# Designing a minibinder against a glutaredoxin

A proline sits between the two cysteines of the Cys-Pro-Tyr-Cys motif in this glutaredoxin from the Terrabacteria group, in the middle of the site addressed here by an 88-residue minibinder. Nothing was measured at the bench: the structures were computed, and every effect was judged from a model's score for the interface.

Target sequence: MFDLYVIPGCPYCKVVTDYMDEAGIEYRELNIHTDPEAKQHLVDIGGKAQCPCLFIDGEPMYESRDILDYLQSLID

Starting binder: QNADEMIIREFVELINEVVNYFKNGEEYPVYFYDDKFGDISDSLAYLLYLLESLEEAVKESDYEKFSEELKERIKEAIKLAKEILRSN

A model of the two together, with the target as the first chain:
Amino acid sequence: MFDLYVIPGCPYCKVVTDYMDEAGIEYRELNIHTDPEAKQHLVDIGGKAQCPCLFIDGEPMYESRDILDYLQSLID
Amino acid sequence: QNADEMIIREFVELINEVVNYFKNGEEYPVYFYDDKFGDISDSLAYLLYLLESLEEAVKESDYEKFSEELKERIKEAIKLAKEILRSN
Repeated sequence: MFDLYVIPGCPYCKVVTDYMDEAGIEYRELNIHTDPEAKQHLVDIGGKAQCPCLFIDGEPMYESRDILDYLQSLID
Repeated sequence: QNADEMIIREFVELINEVVNYFKNGEEYPVYFYDDKFGDISDSLAYLLYLLESLEEAVKESDYEKFSEELKERIKEAIKLAKEILRSN
């Protein structure tokens, strides 16, 4: 289960969502600008209000470069 | 394609999109916060952010290994962004 925490307009978030959409990878998108509970959960569990952050079965992964590397490893 | 290339392609695509809004006399709908640039809420600020971020990403990348297609798209995006910023 993938939960992706995003900020609208952030290019690093967009690169991750574009990749997941094109690859057909299912995820739930959480916008921390419009969803205060999502923002709080990101801070509480991830440790900081930084996006993009991908939760993989409840475990946070920050940094778009690392997220993309991980997602590409799944497609091989 | 590696993550650096994917990120660079996204910045190129976004610059082209913002440039197209400028050509149509429209304001690109954007608002977000960046640690370095602060609040970004207008098209010129966003275009400047995109340009500087793309140039930094290219500088830190293995540019010479990119396809000629991508190299040309990078050059064109930078050129178009600079033309708009210079004019406004």

That proline, the target's Pro11, lay at the start of a helix carrying Tyr12, Lys14, Val15, Asp18 and Tyr19, with the loop from Ile7 to Cys10 just before it. A neighboring target helix supplied Arg65, Leu68, Asp69 and Gln72. The binder laid its first helix across these two, while its first strand and second helix approached the loop and the proline. Each mutant was made from the running best, initially the starting binder, and compared with it.

1. The first mutant had glycine in place of Ala3 and aspartate in place of Glu10, both in the binder's first helix, and it was predicted to bind far worse. Ala3 had rested against the target's Arg65 and Leu68, while Glu10 had lain along Lys14 and Val15, near the like charge of Asp18. The mutant could not be placed on the target with any confidence, so there were no new contacts to read. Both replacements are shorter and less favorable in a helix, which may have mattered, but their effects could not be separated. The starting binder remained the running best.

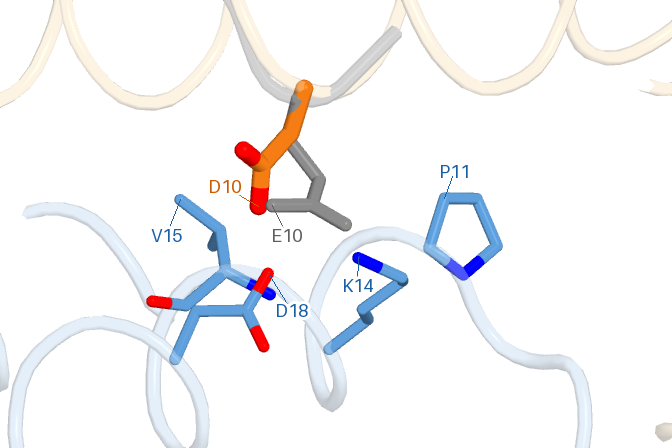
Aspartate in place of binder Glu10, with the old side chain in gray, the new one in orange and the target's Pro11, Lys14, Val15 and Asp18 in blue. Throughout, dashed lines are the polar contacts of just the one model drawn; the text follows the consensus of the predictions, so the two can differ.

2. With glutamate in place of Phe37, in the binder's second strand, predicted binding was essentially unchanged. Neither side chain made a lasting contact with the target, which probably explained why so drastic a change of chemistry passed unnoticed. It was not kept.

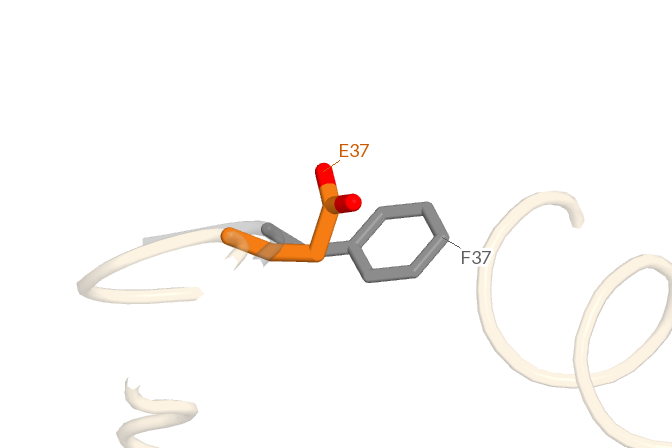
Glutamate in place of binder Phe37, with no target residue near enough to be drawn.

3. Phenylalanine in place of Leu14, in the first helix, gave a mutant expected to be a stronger binder. The leucine had touched the target's Pro11 and Lys14, and the ring retained both while reaching Gly9. The binder's Glu10 and Leu50 also settled against Pro11, although its Tyr49 lost hold there. Aromatic faces pack well on proline rings, so a better enclosure of Pro11 was a plausible source of the gain. This became the running best.

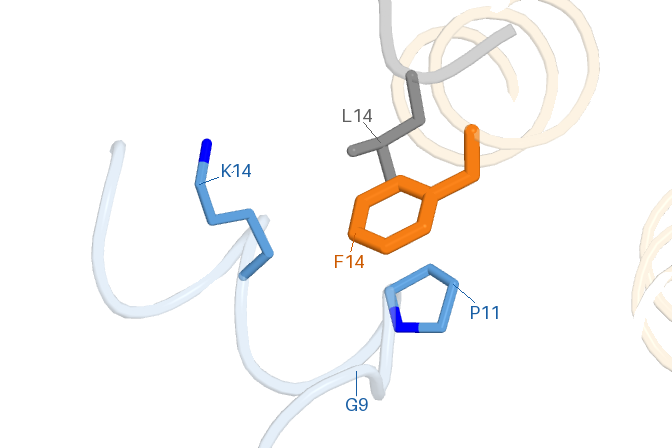
Phenylalanine in place of binder Leu14, beside the target's Gly9, Pro11 and Lys14.

4. Leucine in place of both Gln1, at the binder's N-terminus, and Tyr46, in its second helix, was predicted to destabilize the complex severely. Residue 1 kept its backbone hydrogen bond to the target's Gln72. Leu46, however, had no way to replace the tyrosine's hydrogen bond to the backbone of target Gly9, and it fell out of contact. The binder's Phe14 also came away from Gly9 and Lys14, and new packing by its Met6 and Tyr49 did not compensate. I suspected position 46, though the pair left that unproven. Both changes were dropped.

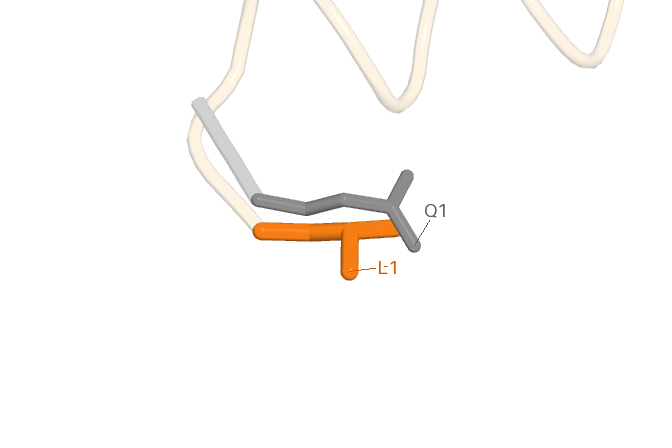
Leucine in place of binder Gln1, with no target residue close enough to appear.

5. A mutant with leucine in place of Phe32 and arginine in place of Tyr46 was inferior by the score. From the binder's first strand, Phe32 had covered the target's Ile7, Gly9 and Cys10, whereas the leucine found no stable contact. Arg46 still hydrogen-bonded to the Gly9 backbone, so preserving that bond was not sufficient. The loss of either ring could have loosened the fit around the target's loop, and the running best stood.

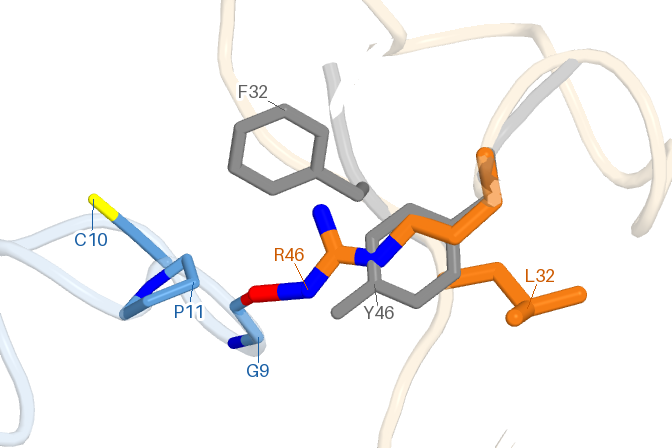
Leucine in place of binder Phe32 and arginine in place of Tyr46, with the old binder laid onto the new pose near the target's Gly9, Cys10 and Pro11.

6. Tyrosine in place of Asp39, in the second strand, left predicted binding about where it had been. Neither residue engaged the target consistently. The binder's Phe14 lost its touch on target Gly9 at no evident cost, suggesting that this contact was a minor part of what the ring did. The change was not adopted.

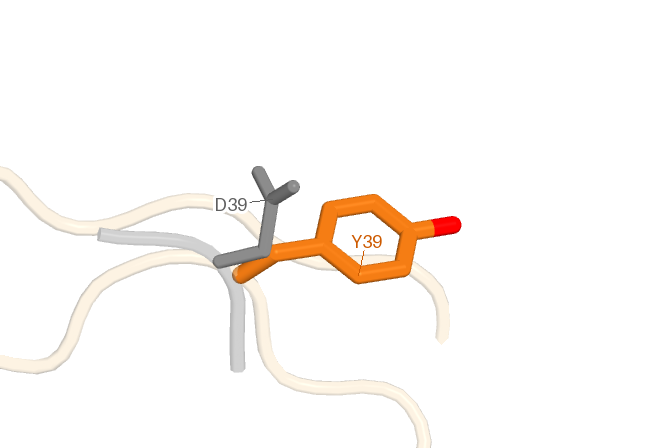
Tyrosine in place of binder Asp39, with no target residue within drawing range.

7. With histidine in place of Tyr31, in the loop before the first strand, the mutant was expected to bind about as well as the running best. Tyr31 had made a backbone hydrogen bond to the target's His33, while the histidine only grazed Pro8 and His33. Binder Phe14 again slipped off Gly9. This edge of the interface seemed forgiving, and the tyrosine stayed.

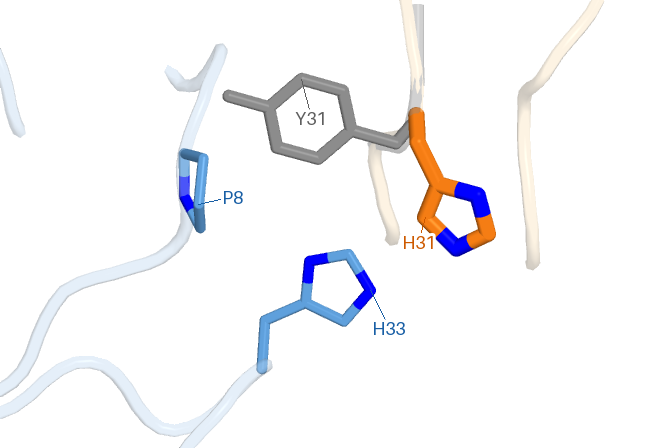
Histidine in place of binder Tyr31, near the target's Pro8 and His33.

8. Glutamate in place of Phe37 came up again and was level with the running best by the score. As before, neither the ring nor the carboxylate held on to the target, and the phenylalanine was retained.

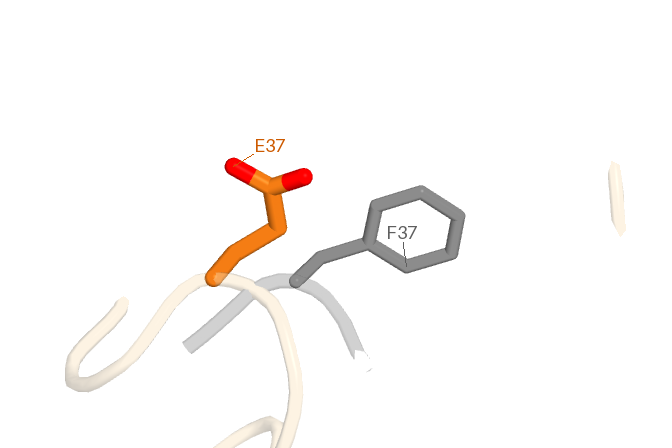
Glutamate in place of binder Phe37 once more, with no target residue near enough to show.

9. Predicted binding was also little changed by glutamate in place of Asp35, in the loop between the binder's strands. The aspartate had brushed the target's Ala49 and Gln50, and the longer acid brushed Lys48 and Gln50. It came near the lysine without forming a salt bridge, so one marginal contact apparently just replaced another. Asp35 was kept.

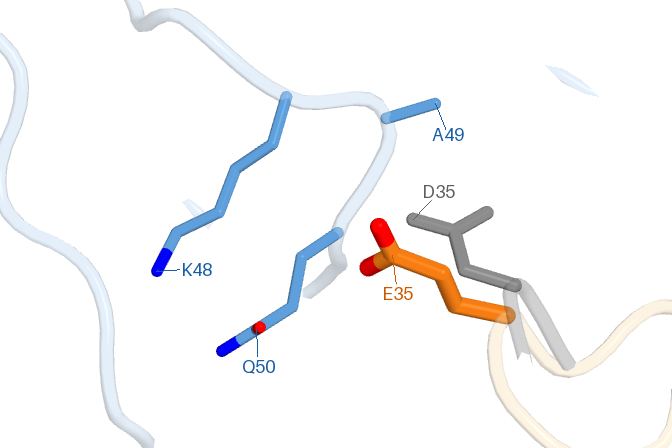
Glutamate in place of binder Asp35, by the target's Lys48, Ala49 and Gln50.

10. Alanine in place of Glu10, together with glutamate in place of Phe14, reduced predicted binding. In the running best, Glu10 had lain across the target's Pro11, Lys14 and Val15 and formed a salt bridge with Lys14; alanine reached only Val15. Glu14 scarcely met Pro11, where the ring had spanned Gly9, Pro11 and Lys14. Moving the acid a turn along the helix thus gave up both the salt bridge and much of the cover over the proline, which probably outweighed any relief from repulsion by target Asp18. Neither change could be blamed alone, and neither was carried forward.

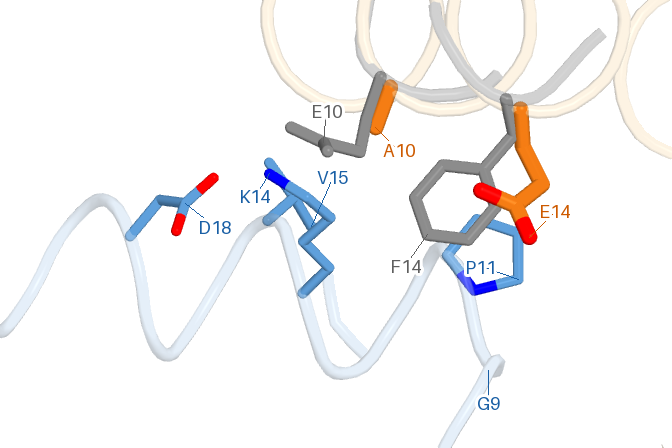
Alanine in place of binder Glu10 and glutamate in place of Phe14, facing the target's Gly9, Pro11, Lys14, Val15 and Asp18.

11. Valine in place of the binder's Ile7, in the first helix, was expected to make a weaker binder. The isoleucine had bridged the two target helices, touching Tyr12 on one and Ser64, Arg65 and Leu68 on the other. Valine, shorter by a single carbon, held only Tyr12. The position seemed to need a close fit that valine was too small to provide, and isoleucine remained.

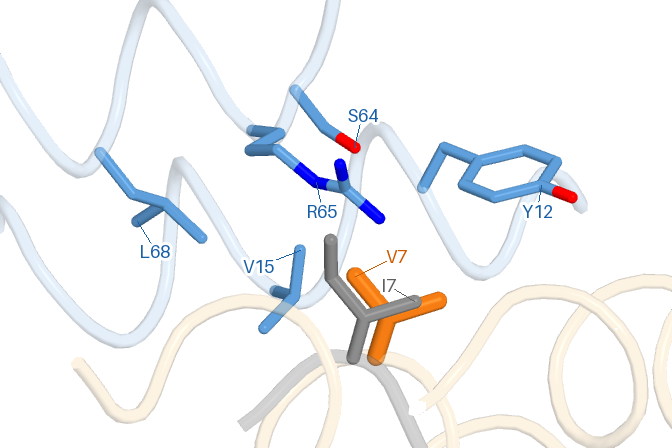
Valine in place of binder Ile7, among the target's Tyr12, Val15, Ser64, Arg65 and Leu68.

12. Glutamate in place of Asp4, early in the first helix, was predicted neither to stabilize nor to destabilize the complex appreciably. The aspartate's salt bridge to the target's Arg65 disappeared, and glutamate made no persistent contact instead. Ion pairs at the rim of an interface compete with water and often contribute little, as may have been the case here. The running best was unaltered.

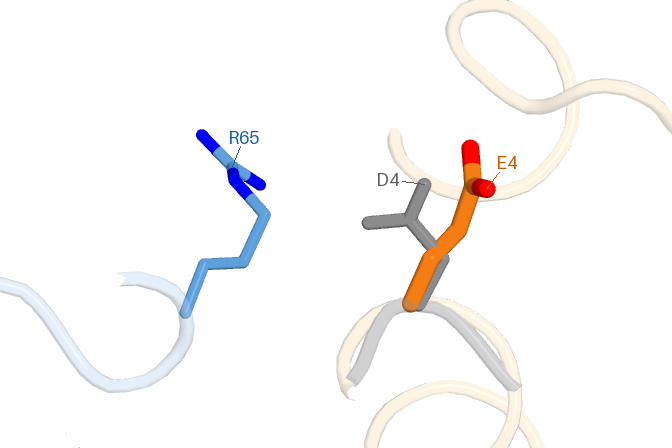
Glutamate in place of binder Asp4, next to the target's Arg65.

13. The mutant with isoleucine in place of Leu50, in the second helix, was predicted to bind worse. Leucine had sat against the target's Pro11, which its isomer hardly reached. The first helix shifted its contacts too: binder Ile7 left target Tyr12, and Glu10 lost its packing on Pro11 and Lys14 while meeting the like-charged Asp18. Binder Met6 and Phe11 picked up Gln72 and Val15, respectively. Branching nearer the backbone probably spoiled the fit against the proline and unsettled the neighboring helix. Leucine was retained.

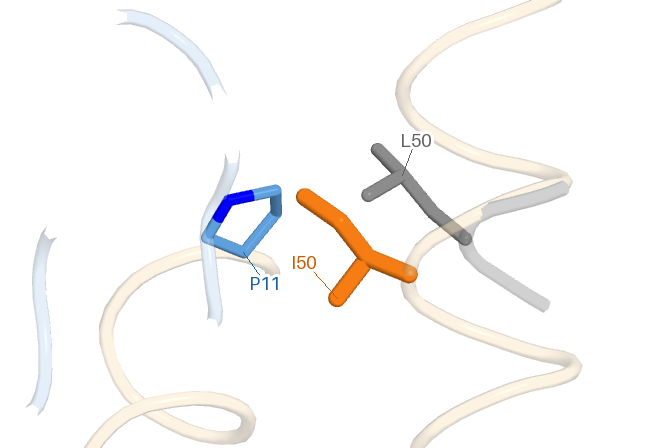
Isoleucine in place of binder Leu50, beside the target's Pro11.

14. Serine in place of Gln1 and glutamate in place of Ser53 together improved predicted binding. Gln1 had bonded through its backbone to the target's Gln72. Ser1 instead hydrogen-bonded to Asp69, and the binder's Asn2 took over Gln72. In the second helix, Ser53 had only skimmed target Tyr12, whereas glutamate was long enough to hydrogen-bond to it, as suits a carboxylate facing a phenolic hydroxyl. Either set of polar contacts could have supplied the gain, and both changes entered the running best.

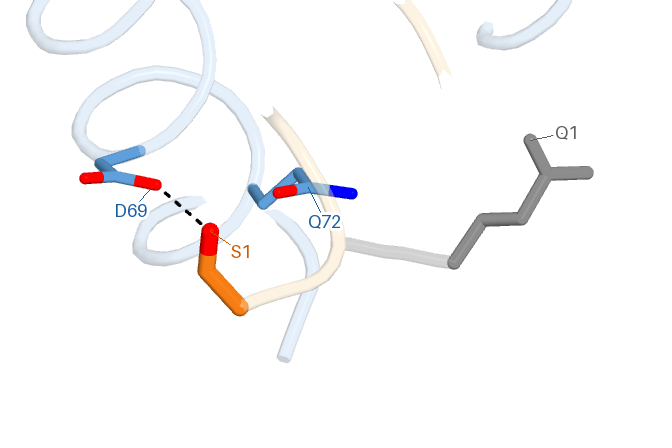
Serine in place of binder Gln1, with the old binder laid onto the new pose near the target's Asp69 and Gln72.

15. Leucine in place of Phe32, this time alone, made no real difference to predicted binding. It gave up the target's Gly9 but stayed against Ile7 and Cys10, so a smaller hydrophobic group seemed adequate. This cast suspicion on Arg46, or on the combination, in mutant 5, although the background had changed since then. Phe32 was kept.

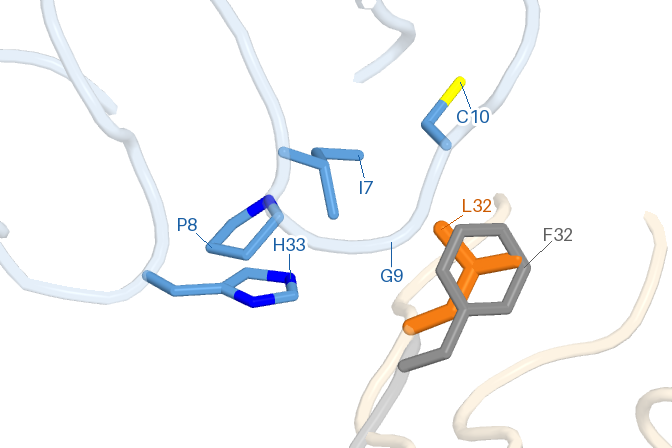
Leucine in place of binder Phe32, alongside the target's Ile7, Pro8, Gly9, Cys10 and His33.

16. Phenylalanine in place of Tyr49, in the second helix, was superior by the score. Local contacts did not explain this, since the tyrosine had only glanced off the target's Pro11 and Tyr12, and the phenylalanine off Pro11. The additions lay elsewhere: binder Ile7 reached target Val15, while binder Asp34 packed against the target's Ile7 and hydrogen-bonded to the backbone of Cys51. Removing the hydroxyl may have let the binder seat itself a little differently. The mutant became the running best.

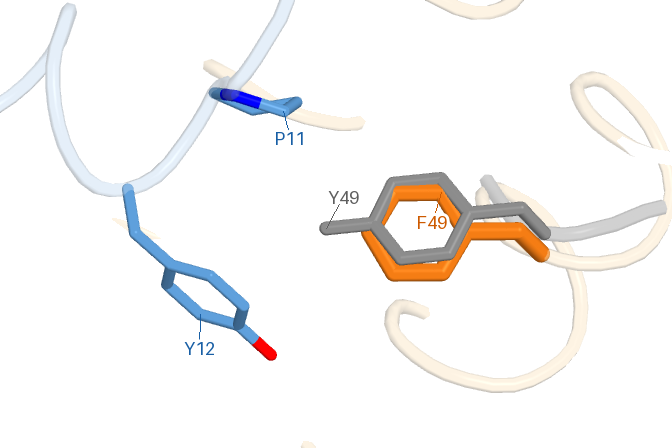
Phenylalanine in place of binder Tyr49, near the target's Pro11 and Tyr12.

17. With phenylalanine in place of the binder's Ile7, predicted binding was sharply reduced. The ring kept the isoleucine's contacts with the target's Tyr12, Val15, Arg65 and Leu68 and even added Ser64, while binder Met6 and Asp35 gained Val15 and Gln50. Along the first helix, however, Ser1 lost its hydrogen bond to target Asp69, Ala3 left Leu68 and Glu10 left Pro11. The bulkier group probably propped the helix out of position. Taken with the valine mutant, this suggested a narrow tolerance for size, and the change was discarded.

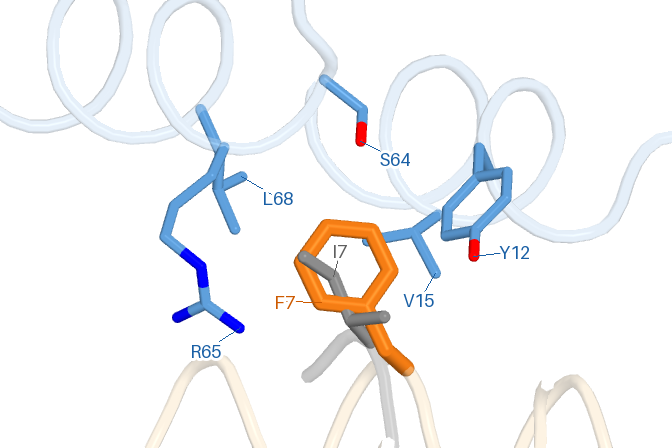
Phenylalanine in place of binder Ile7, among the target's Tyr12, Val15, Ser64, Arg65 and Leu68.

18. Histidine in place of Phe11, in the first helix, was predicted to bind much as the running best did. The imidazole lay against the target's Pro11 and Tyr12 just as the phenyl ring had. Binder Phe14 gained a contact with target Cys10, and Met6 lost one with Tyr19. A flat ring seemed to serve here even when polar, but it brought no advantage and was not kept.

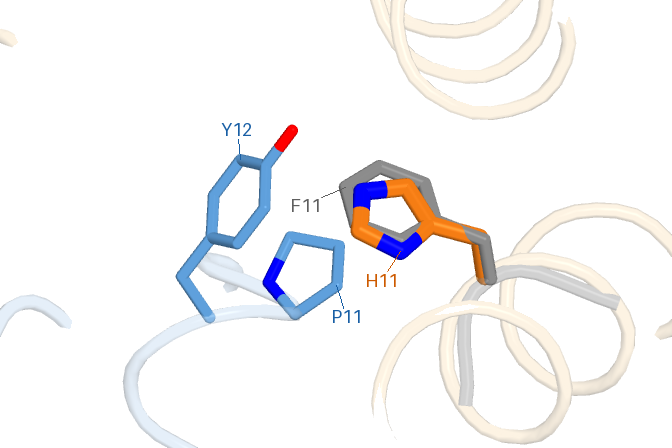
Histidine in place of binder Phe11, beside the target's Pro11 and Tyr12.

The best design overall was mutant 16, which carried Ser1, Phe14, Phe49 and Glu53. Its interface was modelled with confidence, and it was expected to be a far stronger binder than the starting design.

Final binder: SNADEMIIREFVEFINEVVNYFKNGEEYPVYFYDDKFGDISDSLAYLLFLLEELEEAVKESDYEKFSEELKERIKEAIKLAKEILRSN

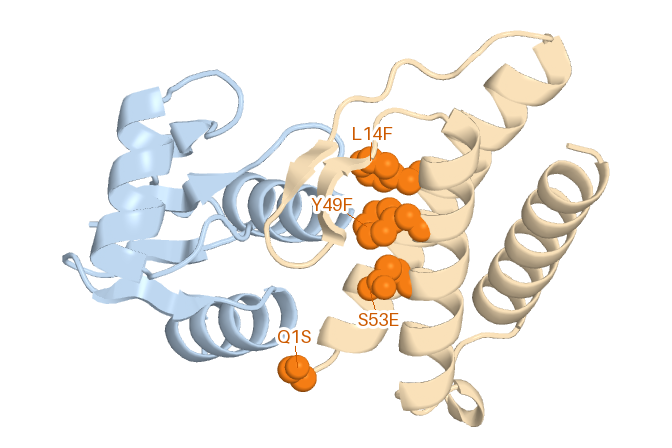
The whole final complex, with the target in pale blue, the binder in pale orange and the side chains that differ from the start as orange spheres.

What the predictions favored against this target was, first, a close enclosure of its Pro11: phenylalanine at binder position 14, a ring at 11 and leucine rather than isoleucine at 50, with phenylalanine preferred to tyrosine nearby at 49. Between the target's helices they favored isoleucine at binder position 7, with both a smaller and a larger side chain predicted to bind worse. Along the target's loop, either phenylalanine or leucine served at binder position 32.

Around this core they favored binder Tyr46 bonded to the backbone of target Gly9, Glu10 paired with Lys14, and Ser1 and Glu53 reaching Asp69 and Tyr12, although these positions were only ever changed in pairs. Binder residues 33 to 37 also met the target in the final model, but the earlier changes at 35 and 37, like those at 4, 31 and 39, had little predicted effect. The things to avoid were resizing the side chain at position 7, thinning the cover over the proline and, less certainly, replacing Tyr46 or shortening Ala3 and Glu10.